The target is the ATP synthase F subunit from Actinomycetes.

Target sequence: MPGTIAAIGELALLDGFRLAGVVIFTGSTDEEIRRAWTALPPDTAIVILTPRSARALEPALTDPLSPMTVVLPA

Starting nanobody: EVQLVESGGGLVQPGRSLTLSCAASGSTFSGYNLGWYRQAPGKQRELVAAINDGFTGPVDSVKGRFTISRDNAKNSIYLQMNSLRPEDTALYYCARWISGSSGEMYWGQGTQVTVSS

Modelled complex:
Amino acid sequence: MPGTIAAIGELALLDGFRLAGVVIFTGSTDEEIRRAWTALPPDTAIVILTPRSARALEPALTDPLSPMTVVLPA
Amino acid sequence: EVQLVESGGGLVQPGRSLTLSCAASGSTFSGYNLGWYRQAPGKQRELVAAINDGFTGPVDSVKGRFTISRDNAKNSIYLQMNSLRPEDTALYYCARWISGSSGEMYWGQGTQVTVSS
């Protein structure tokens, strides 16, 4: 499996993904979430987003060069 | 040309702590993301923690045991590893990258951490 799987958002919602090799970037504000997005390594294949994170990143998610994203259910 | 040199690895008993260091030469950290990856035998290399200019807090690993920090004056980053467990045994690499899919990854040589009783 190529690349890093990352997750951005509230730790309480994401903590369980660590056992699957997911790297968790915590953030609870729009600014923290956007900074985490800019920290993603170029080998990031998939980004798991909480609903809050998806809203904060919405403009970036439409960029065809962005990594694939998956938003957790609310 | 940038060179990343890791240090601080070793053999430690479970429950102990280590601090890894990564010093860069040839260029500054400004404008780059930096981080630590690890690779255990038979496993894929995985990102452990990352830090950049716009982020002042650590990107913590799950469980809160590892903390990344940066000292711009020494052109260095650090990984504080607490409560070490045998599953943390791995070759730890310092890395530098630019955000986005077109960025390049620079790697250090790695420093071995072995956690065994």

All structures and all shifts in binding described here are computed predictions, and none has been checked by experiment.

The first mutant of the nanobody, N33→P/V59→A/I98→L, is predicted to bind far worse than its parent, the starting design. In the parent, N33 of CDR1 hydrogen-bonds to the backbone of target T38 and rests against A39, V59 of CDR2 leans on target F25, and I98 of CDR3 grazes target P42. The mutant yields no reliable complex. Proline cannot donate asparagine's hydrogen bond and may distort CDR1, though any of the swaps could be responsible.

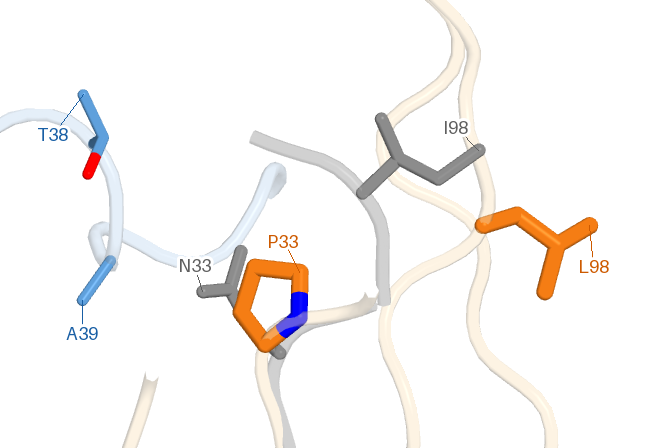
N33→P and I98→L are overlaid on the parent's pose near target T38 and A39, with old side chains gray, new ones orange and target residues blue. Here and below, any dashes link polar atoms that lie close in one sampled model; some don't hold up in repeat predictions, and the text doesn't count them.

With N33→L/G103→A, predicted affinity falls steeply, and the binder cannot be placed with confidence. Leucine is close to asparagine in size but has no amide to offer the backbone of target T38. That is a plausible cause, although G103, which only brushes target P42, may supply flexibility that CDR3 needs.

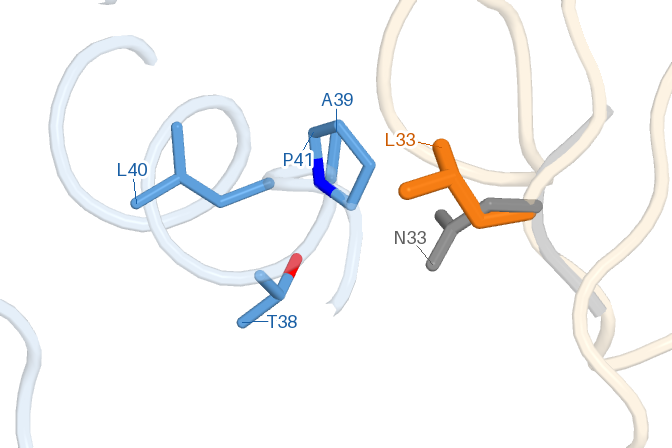
N33→L is overlaid on the parent's pose beside target T38, A39, L40 and P41.

V59→A/I98→L leaves predicted binding about the same, and the parent is retained. Alanine gives up the contact with target F25 and only skims V23 and I24, while L98 has no lasting partner. Since this pair is tolerated, the comparison points to N33→P as the damaging swap in the first mutant.

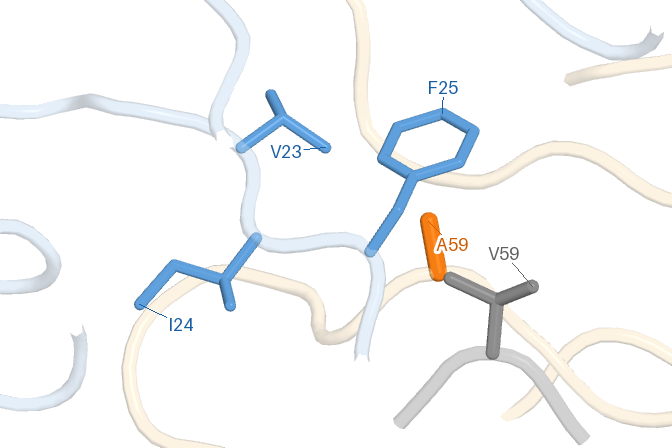
V59→A is shown with target V23, I24 and F25.

The calculation strongly disfavors W97→L/S99→T/G103→Y. In the parent's CDR3, W97 lies against target L40, P41 and P42 and hydrogen-bonds to the backbone of A39 and L40, where a helix gives way to a loop. Binder S99 sits against target T38. No dependable pose emerges for the mutant. Leucine lacks both the broad face and the NH of an indole, making it the leading suspect, but its effect is not isolated.

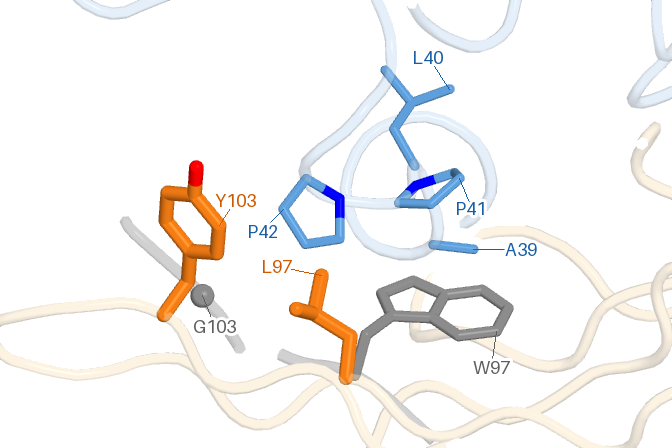
W97→L and G103→Y are overlaid on the parent's pose along target residues A39 to P42.

P58→Y/G100→W is predicted to boost binding greatly and becomes the parent. In CDR2, P58 has no stable contact, whereas Y58 forms a main-chain hydrogen bond with I24 on a target strand. Proline has no backbone NH, so removing it may allow strand-like pairing. In CDR3, G100 only grazes the target, whereas W100 bonds backbone to backbone with target L40 and settles among W37, L40, D63, L65, S66 and P67, a largely nonpolar patch suited to a big ring.

The binder also shifts: its L47 and V59 leave target F25, V59 reaches target G21, and G54 loses a backbone hydrogen bond to target R35. Either swap, or both, could account for the gain.

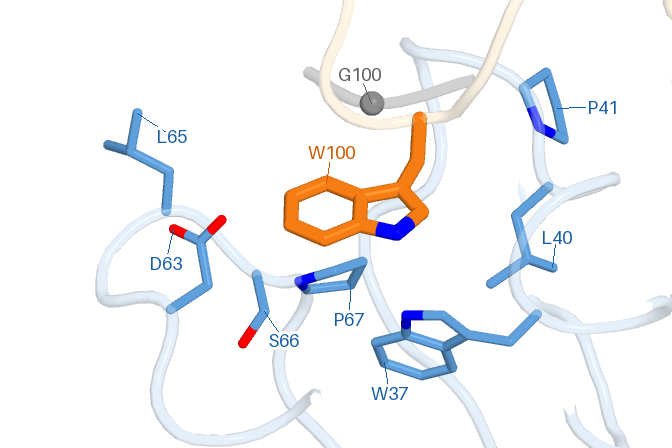
G100→W is shown among target W37, L40, D63, L65, S66 and P67.

Predicted affinity rises with N33→S/F55→V/I98→E, and all three swaps are carried forward. Serine surrenders the hydrogen bond to target T38, so that bond is dispensable in this parent. In CDR2, F55 spreads over target F25, T26, E32, R35 and A36, while the smaller valine keeps only R35 and A36 on the helix. E98, like the isoleucine before it, hardly reaches target T38. Binder D53 gains a salt bridge to target R35, perhaps because trimming the ring lets the loop settle differently.

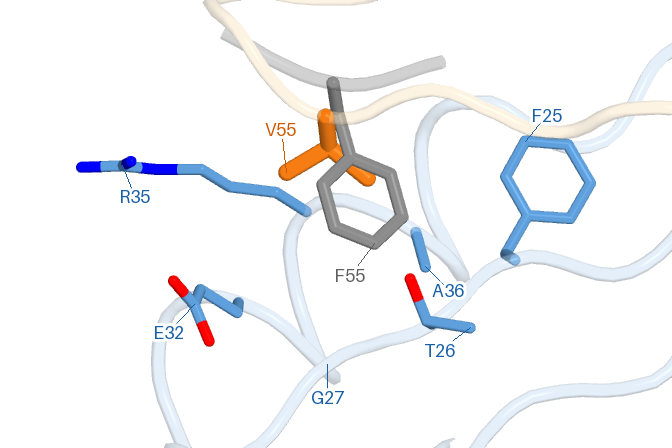
F55→V is shown with target F25, T26, E32, R35 and A36.

D53→S/T56→V/G57→N underperforms badly in silico. Neutral serine loses the salt bridge to target R35, and V56 lacks even threonine's faint contact with the target strand. N57 now presses on target F25, while binder A50 loses that ring and V55 leaves the target helix. A side chain at position 57 may wedge CDR2 away, compounding the loss of charge.

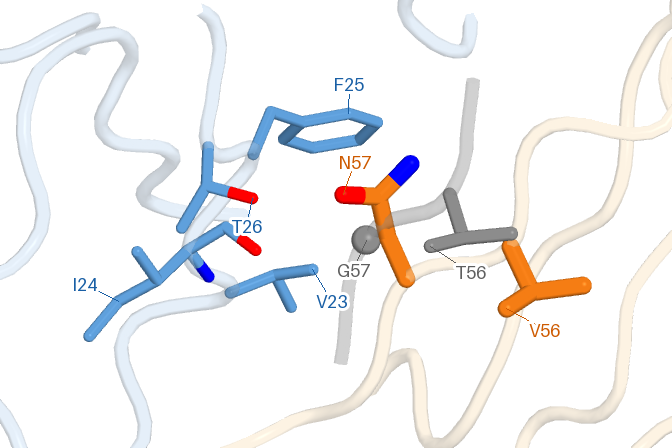
G57→N and T56→V are shown beside target residues V23 to T26.

T56→P/G57→K/Y58→L is predicted to diminish binding sharply, and no trustworthy complex is obtained. The parent's T56 and G57 run lightly along the target strand around F25, leading into the backbone bond between binder Y58 and target I24. Leucine could in principle make that bond, but a rigid proline and a long lysine just before it may prevent the chain from lining up.

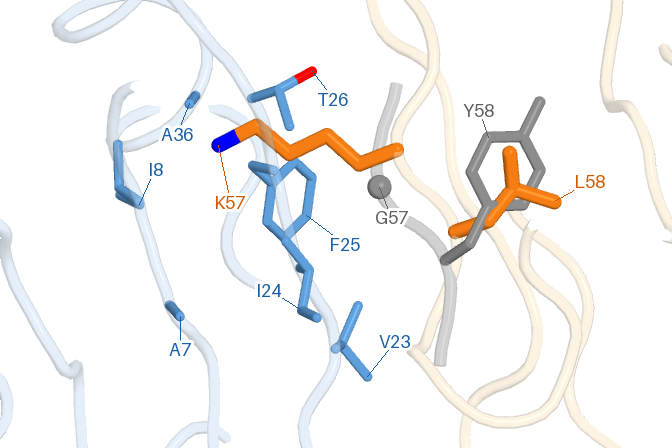
G57→K and Y58→L are overlaid on the parent's pose near target V23, I24, F25 and T26.

The mutant A50→L/N52→H is predicted to bind worse. Both CDR2 positions keep their partners, L50 against target F25 and H52 against target A39. Elsewhere, binder S33 gains a hydrogen bond to the backbone of target A39 and binder V55 reaches target F25, while V59 loses target V23. These contacts do not clearly explain the decline, though the larger side chains may fit less comfortably.

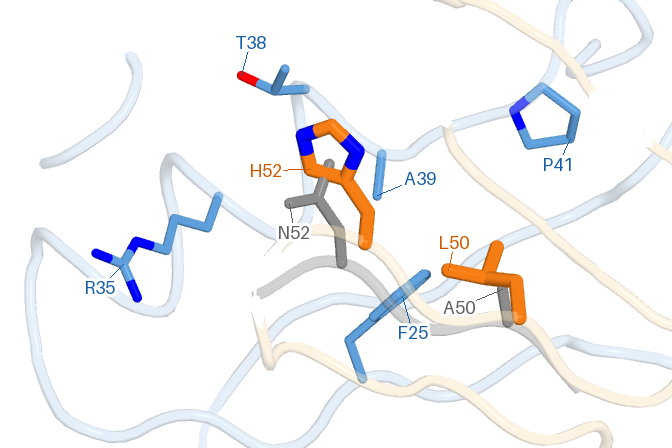
N52→H and A50→L are shown with target F25, R35, T38 and A39.

For G57→M/Y58→I, predicted affinity falls a long way. Methionine reaches target F25, R35 and A36, but I58 lacks the backbone bond to target I24 and merely skims F25. The binder shifts, separating its A50 from target F25 and its N52 from target A39. New hydrophobic contact apparently cannot make up for disturbed strand pairing. Each replacement of G57 so far accompanies a large loss, though always alongside other swaps.

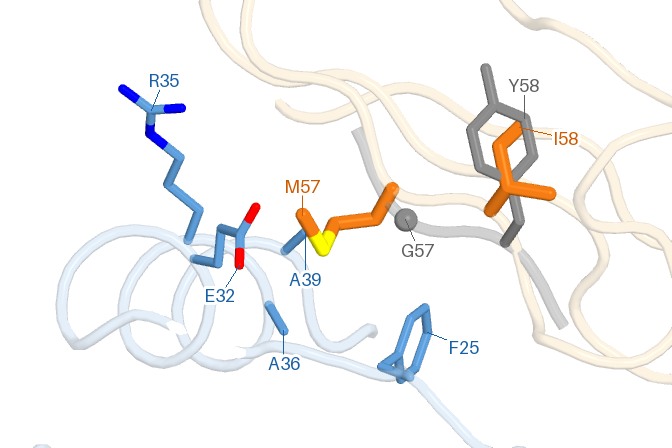
G57→M and Y58→I are shown near target F25, R35 and A36, with the parent overlaid on the mutant's pose.

N52→G/V59→A performs on a par with the parent in silico and is not kept. G52 retains only a trace of asparagine's contact with target A39, and A59 gives up valine's fit against target G21 and V23. Binder S33 now rests on target A39, which may compensate in part.

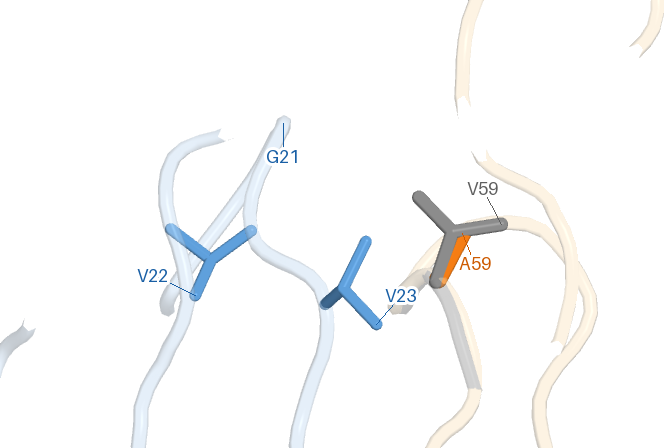
V59→A is shown beside target G21, V22 and V23.

F29→I/N52→G outperforms the parent in silico and takes its place. Position 29 of CDR1 has no persistent target contact with either side chain, and G52 again only brushes target A39. Framework L47 gains target T4 and M105 of CDR3 gains target D43, while binder D60 loses target L19. The benefit may be indirect, arising from loop shape or internal packing. Because N52→G also occurs in a neutral mutant, it cannot simply be given the credit.

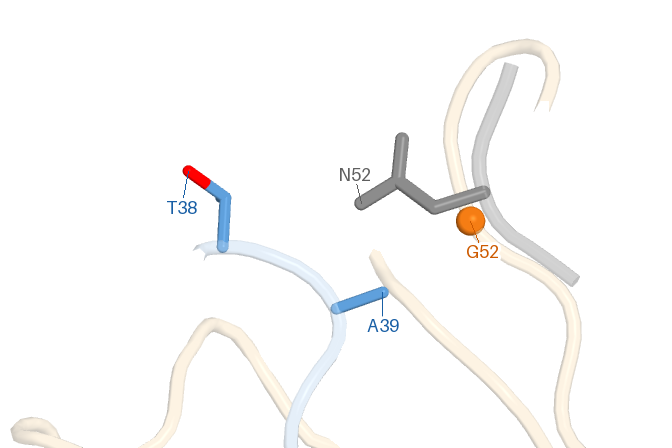
N52→G is shown next to target T38 and A39.

S33→N/G54→D/V55→I makes no appreciable difference to predicted affinity, so the parent stands. N33 recovers its hydrogen bond to the backbone of target T38, D54 forms a salt bridge with target R35, and I55 covers the same helix residues as valine. Polar groups must shed water before they pair, and that cost may cancel the value of the added bonds.

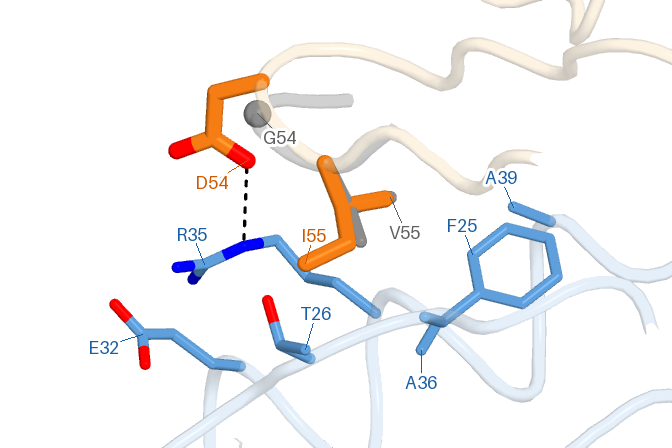
V55→I and G54→D are shown with target E32, R35, A36 and A39.

The calculation is indifferent to W100→R/S101→R, which is not adopted. R100 loses target W37 but keeps the main-chain bond to L40, lies along L40, P41, P42, S66 and P67, and hydrogen-bonds to the backbone of L65. R101 adds a salt bridge to target D63, where serine has no regular partner. Arginine's long stem and flat tip may stand in for much of the indole, although the new salt bridge could be masking a loss.

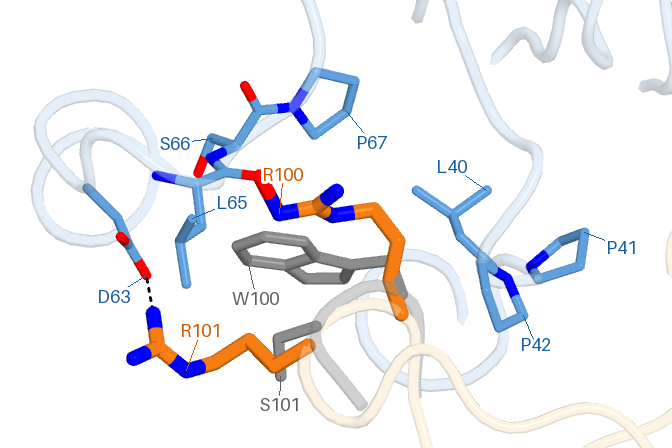
W100→R and S101→R are shown among target L40, P42, D63, L65 and P67.

With T56→K/V59→Y, predicted binding holds level and the parent stays. Lysine, like threonine, only skirts the target strand, and tyrosine meets the same target residues as valine, G21 and V23. Framework D60 gains hydrogen bonds to the backbone of target G21 and V22 without evident benefit. Position 59 thus appears permissive, accepting side chains from alanine to tyrosine.

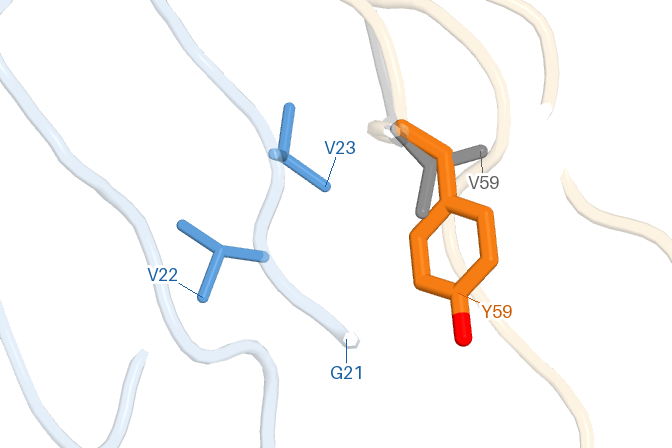
V59→Y is shown against target G21, V22 and V23.

W100→M/G103→N is predicted to bind about as well as the parent and is set aside. Methionine preserves the backbone bond to target L40 and touches W37, L40, T44 and P67, while N103 has no settled contact. Tryptophan, arginine and methionine at position 100 all combine that bond with enough reach to meet target P67, suggesting that these features matter more than aromaticity.

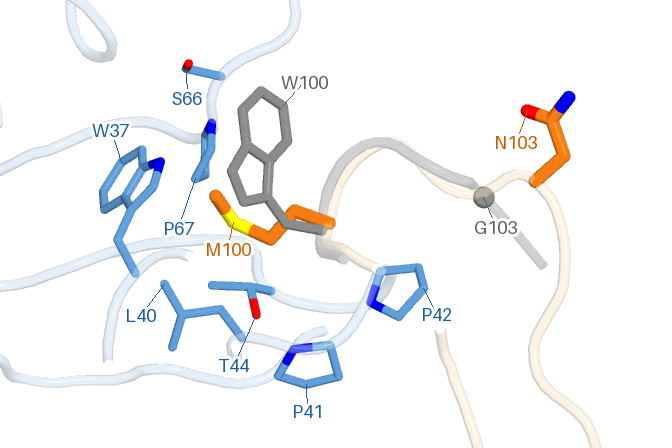
W100→M and G103→N are shown with target W37, L40, P42, T44 and P67.

D53→Q/W97→I is heavily disfavored by the calculation, which finds no convincing pose. In this parent D53 makes only glancing contact with target R35, so the loss of W97 is the likelier cause. Isoleucine, like leucine earlier, offers neither a ring to lay against target P41 and P42 nor a side-chain donor for the nearby backbone.

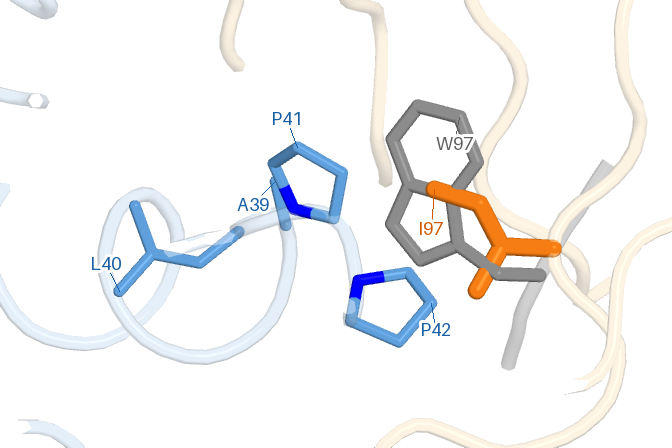
W97→I is shown with target A39, L40, P41 and P42.

Predicted affinity is essentially unchanged by I29→L/S33→N/M105→Q, and the parent remains. L29 does not engage the target, and N33 again restores the hydrogen bond to target T38 without a net gain. Q105 keeps methionine's contact with target P42 but not D43, suggesting that a polar chain of similar length serves here too.

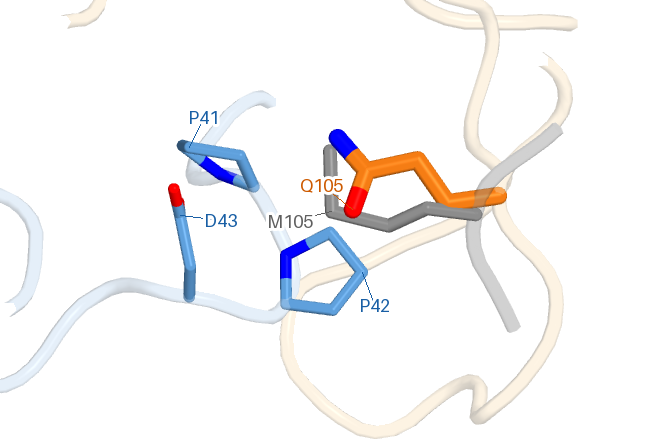
M105→Q is shown beside target P41, P42 and D43.

G52→A/T56→P is predicted to diminish binding. The added methyl of A52 meets target A39, and P56 stays at the fringe of the target strand. However, binder V55 loses target R35 and A36, and binder V59 loses target V23. Both swaps restrict the backbone, so a stiffer CDR2 may be less able to follow strand and helix together.

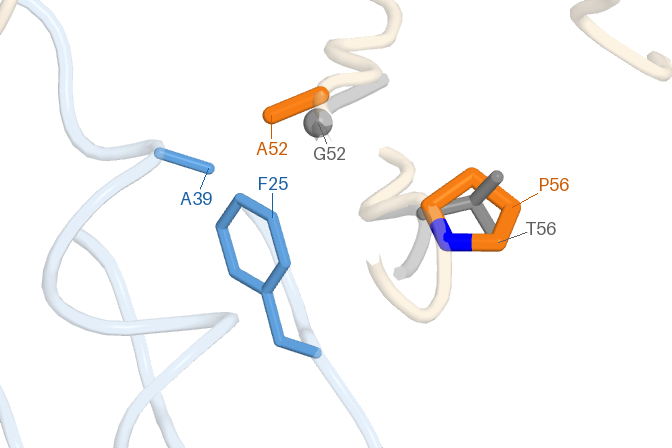
T56→P and G52→A are shown near target F25 and A39.

The best design overall is the F29→I/N52→G mutant, which also inherits P58→Y/G100→W and N33→S/F55→V/I98→E. It is predicted to bind far better than the starting nanobody, and its interface is modelled with confidence.

Final nanobody: EVQLVESGGGLVQPGRSLTLSCAASGSTISGYSLGWYRQAPGKQRELVAAIGDGVTGYVDSVKGRFTISRDNAKNSIYLQMNSLRPEDTALYYCARWESWSSGEMYWGQGTQVTVSS

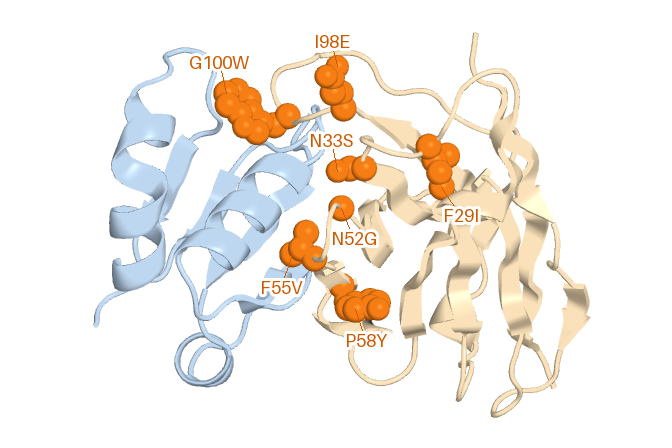
The whole final complex shows the target in pale blue and the binder in pale orange, with side chains that differ from the start as orange spheres.

The predictions favor a binder that holds the target's backbone with both CDR3 and CDR2. In CDR3, they favor tryptophan at 97, against target A39 to P42, and a large side chain at 100 that spans target L40 and P67 while its main chain bonds to L40. Tryptophan serves there, as do methionine and arginine in the combinations tried. In CDR2, they favor Y58 paired with the backbone of target I24, glycine at 57, and compact residues at 50, 52 and 55 facing target F25 and the helix. The framework completes the surface, with Y37 on target D43, L47 on target T4, V23 and P41, D60 on the backbone of target V22, and K63 paired with target D15.

Binder positions 59, 98 and 105 appear tolerant, and extra polar bonds at 33, 54 or 101 bring no clear predicted gain. The swaps to avoid, inferred from mutants with several changes at once, are aliphatic replacements for W97, proline at 33, 56 or 58, and added bulk at 50, 52 or 57, where a larger side chain can touch the target yet cost its neighbors their contacts.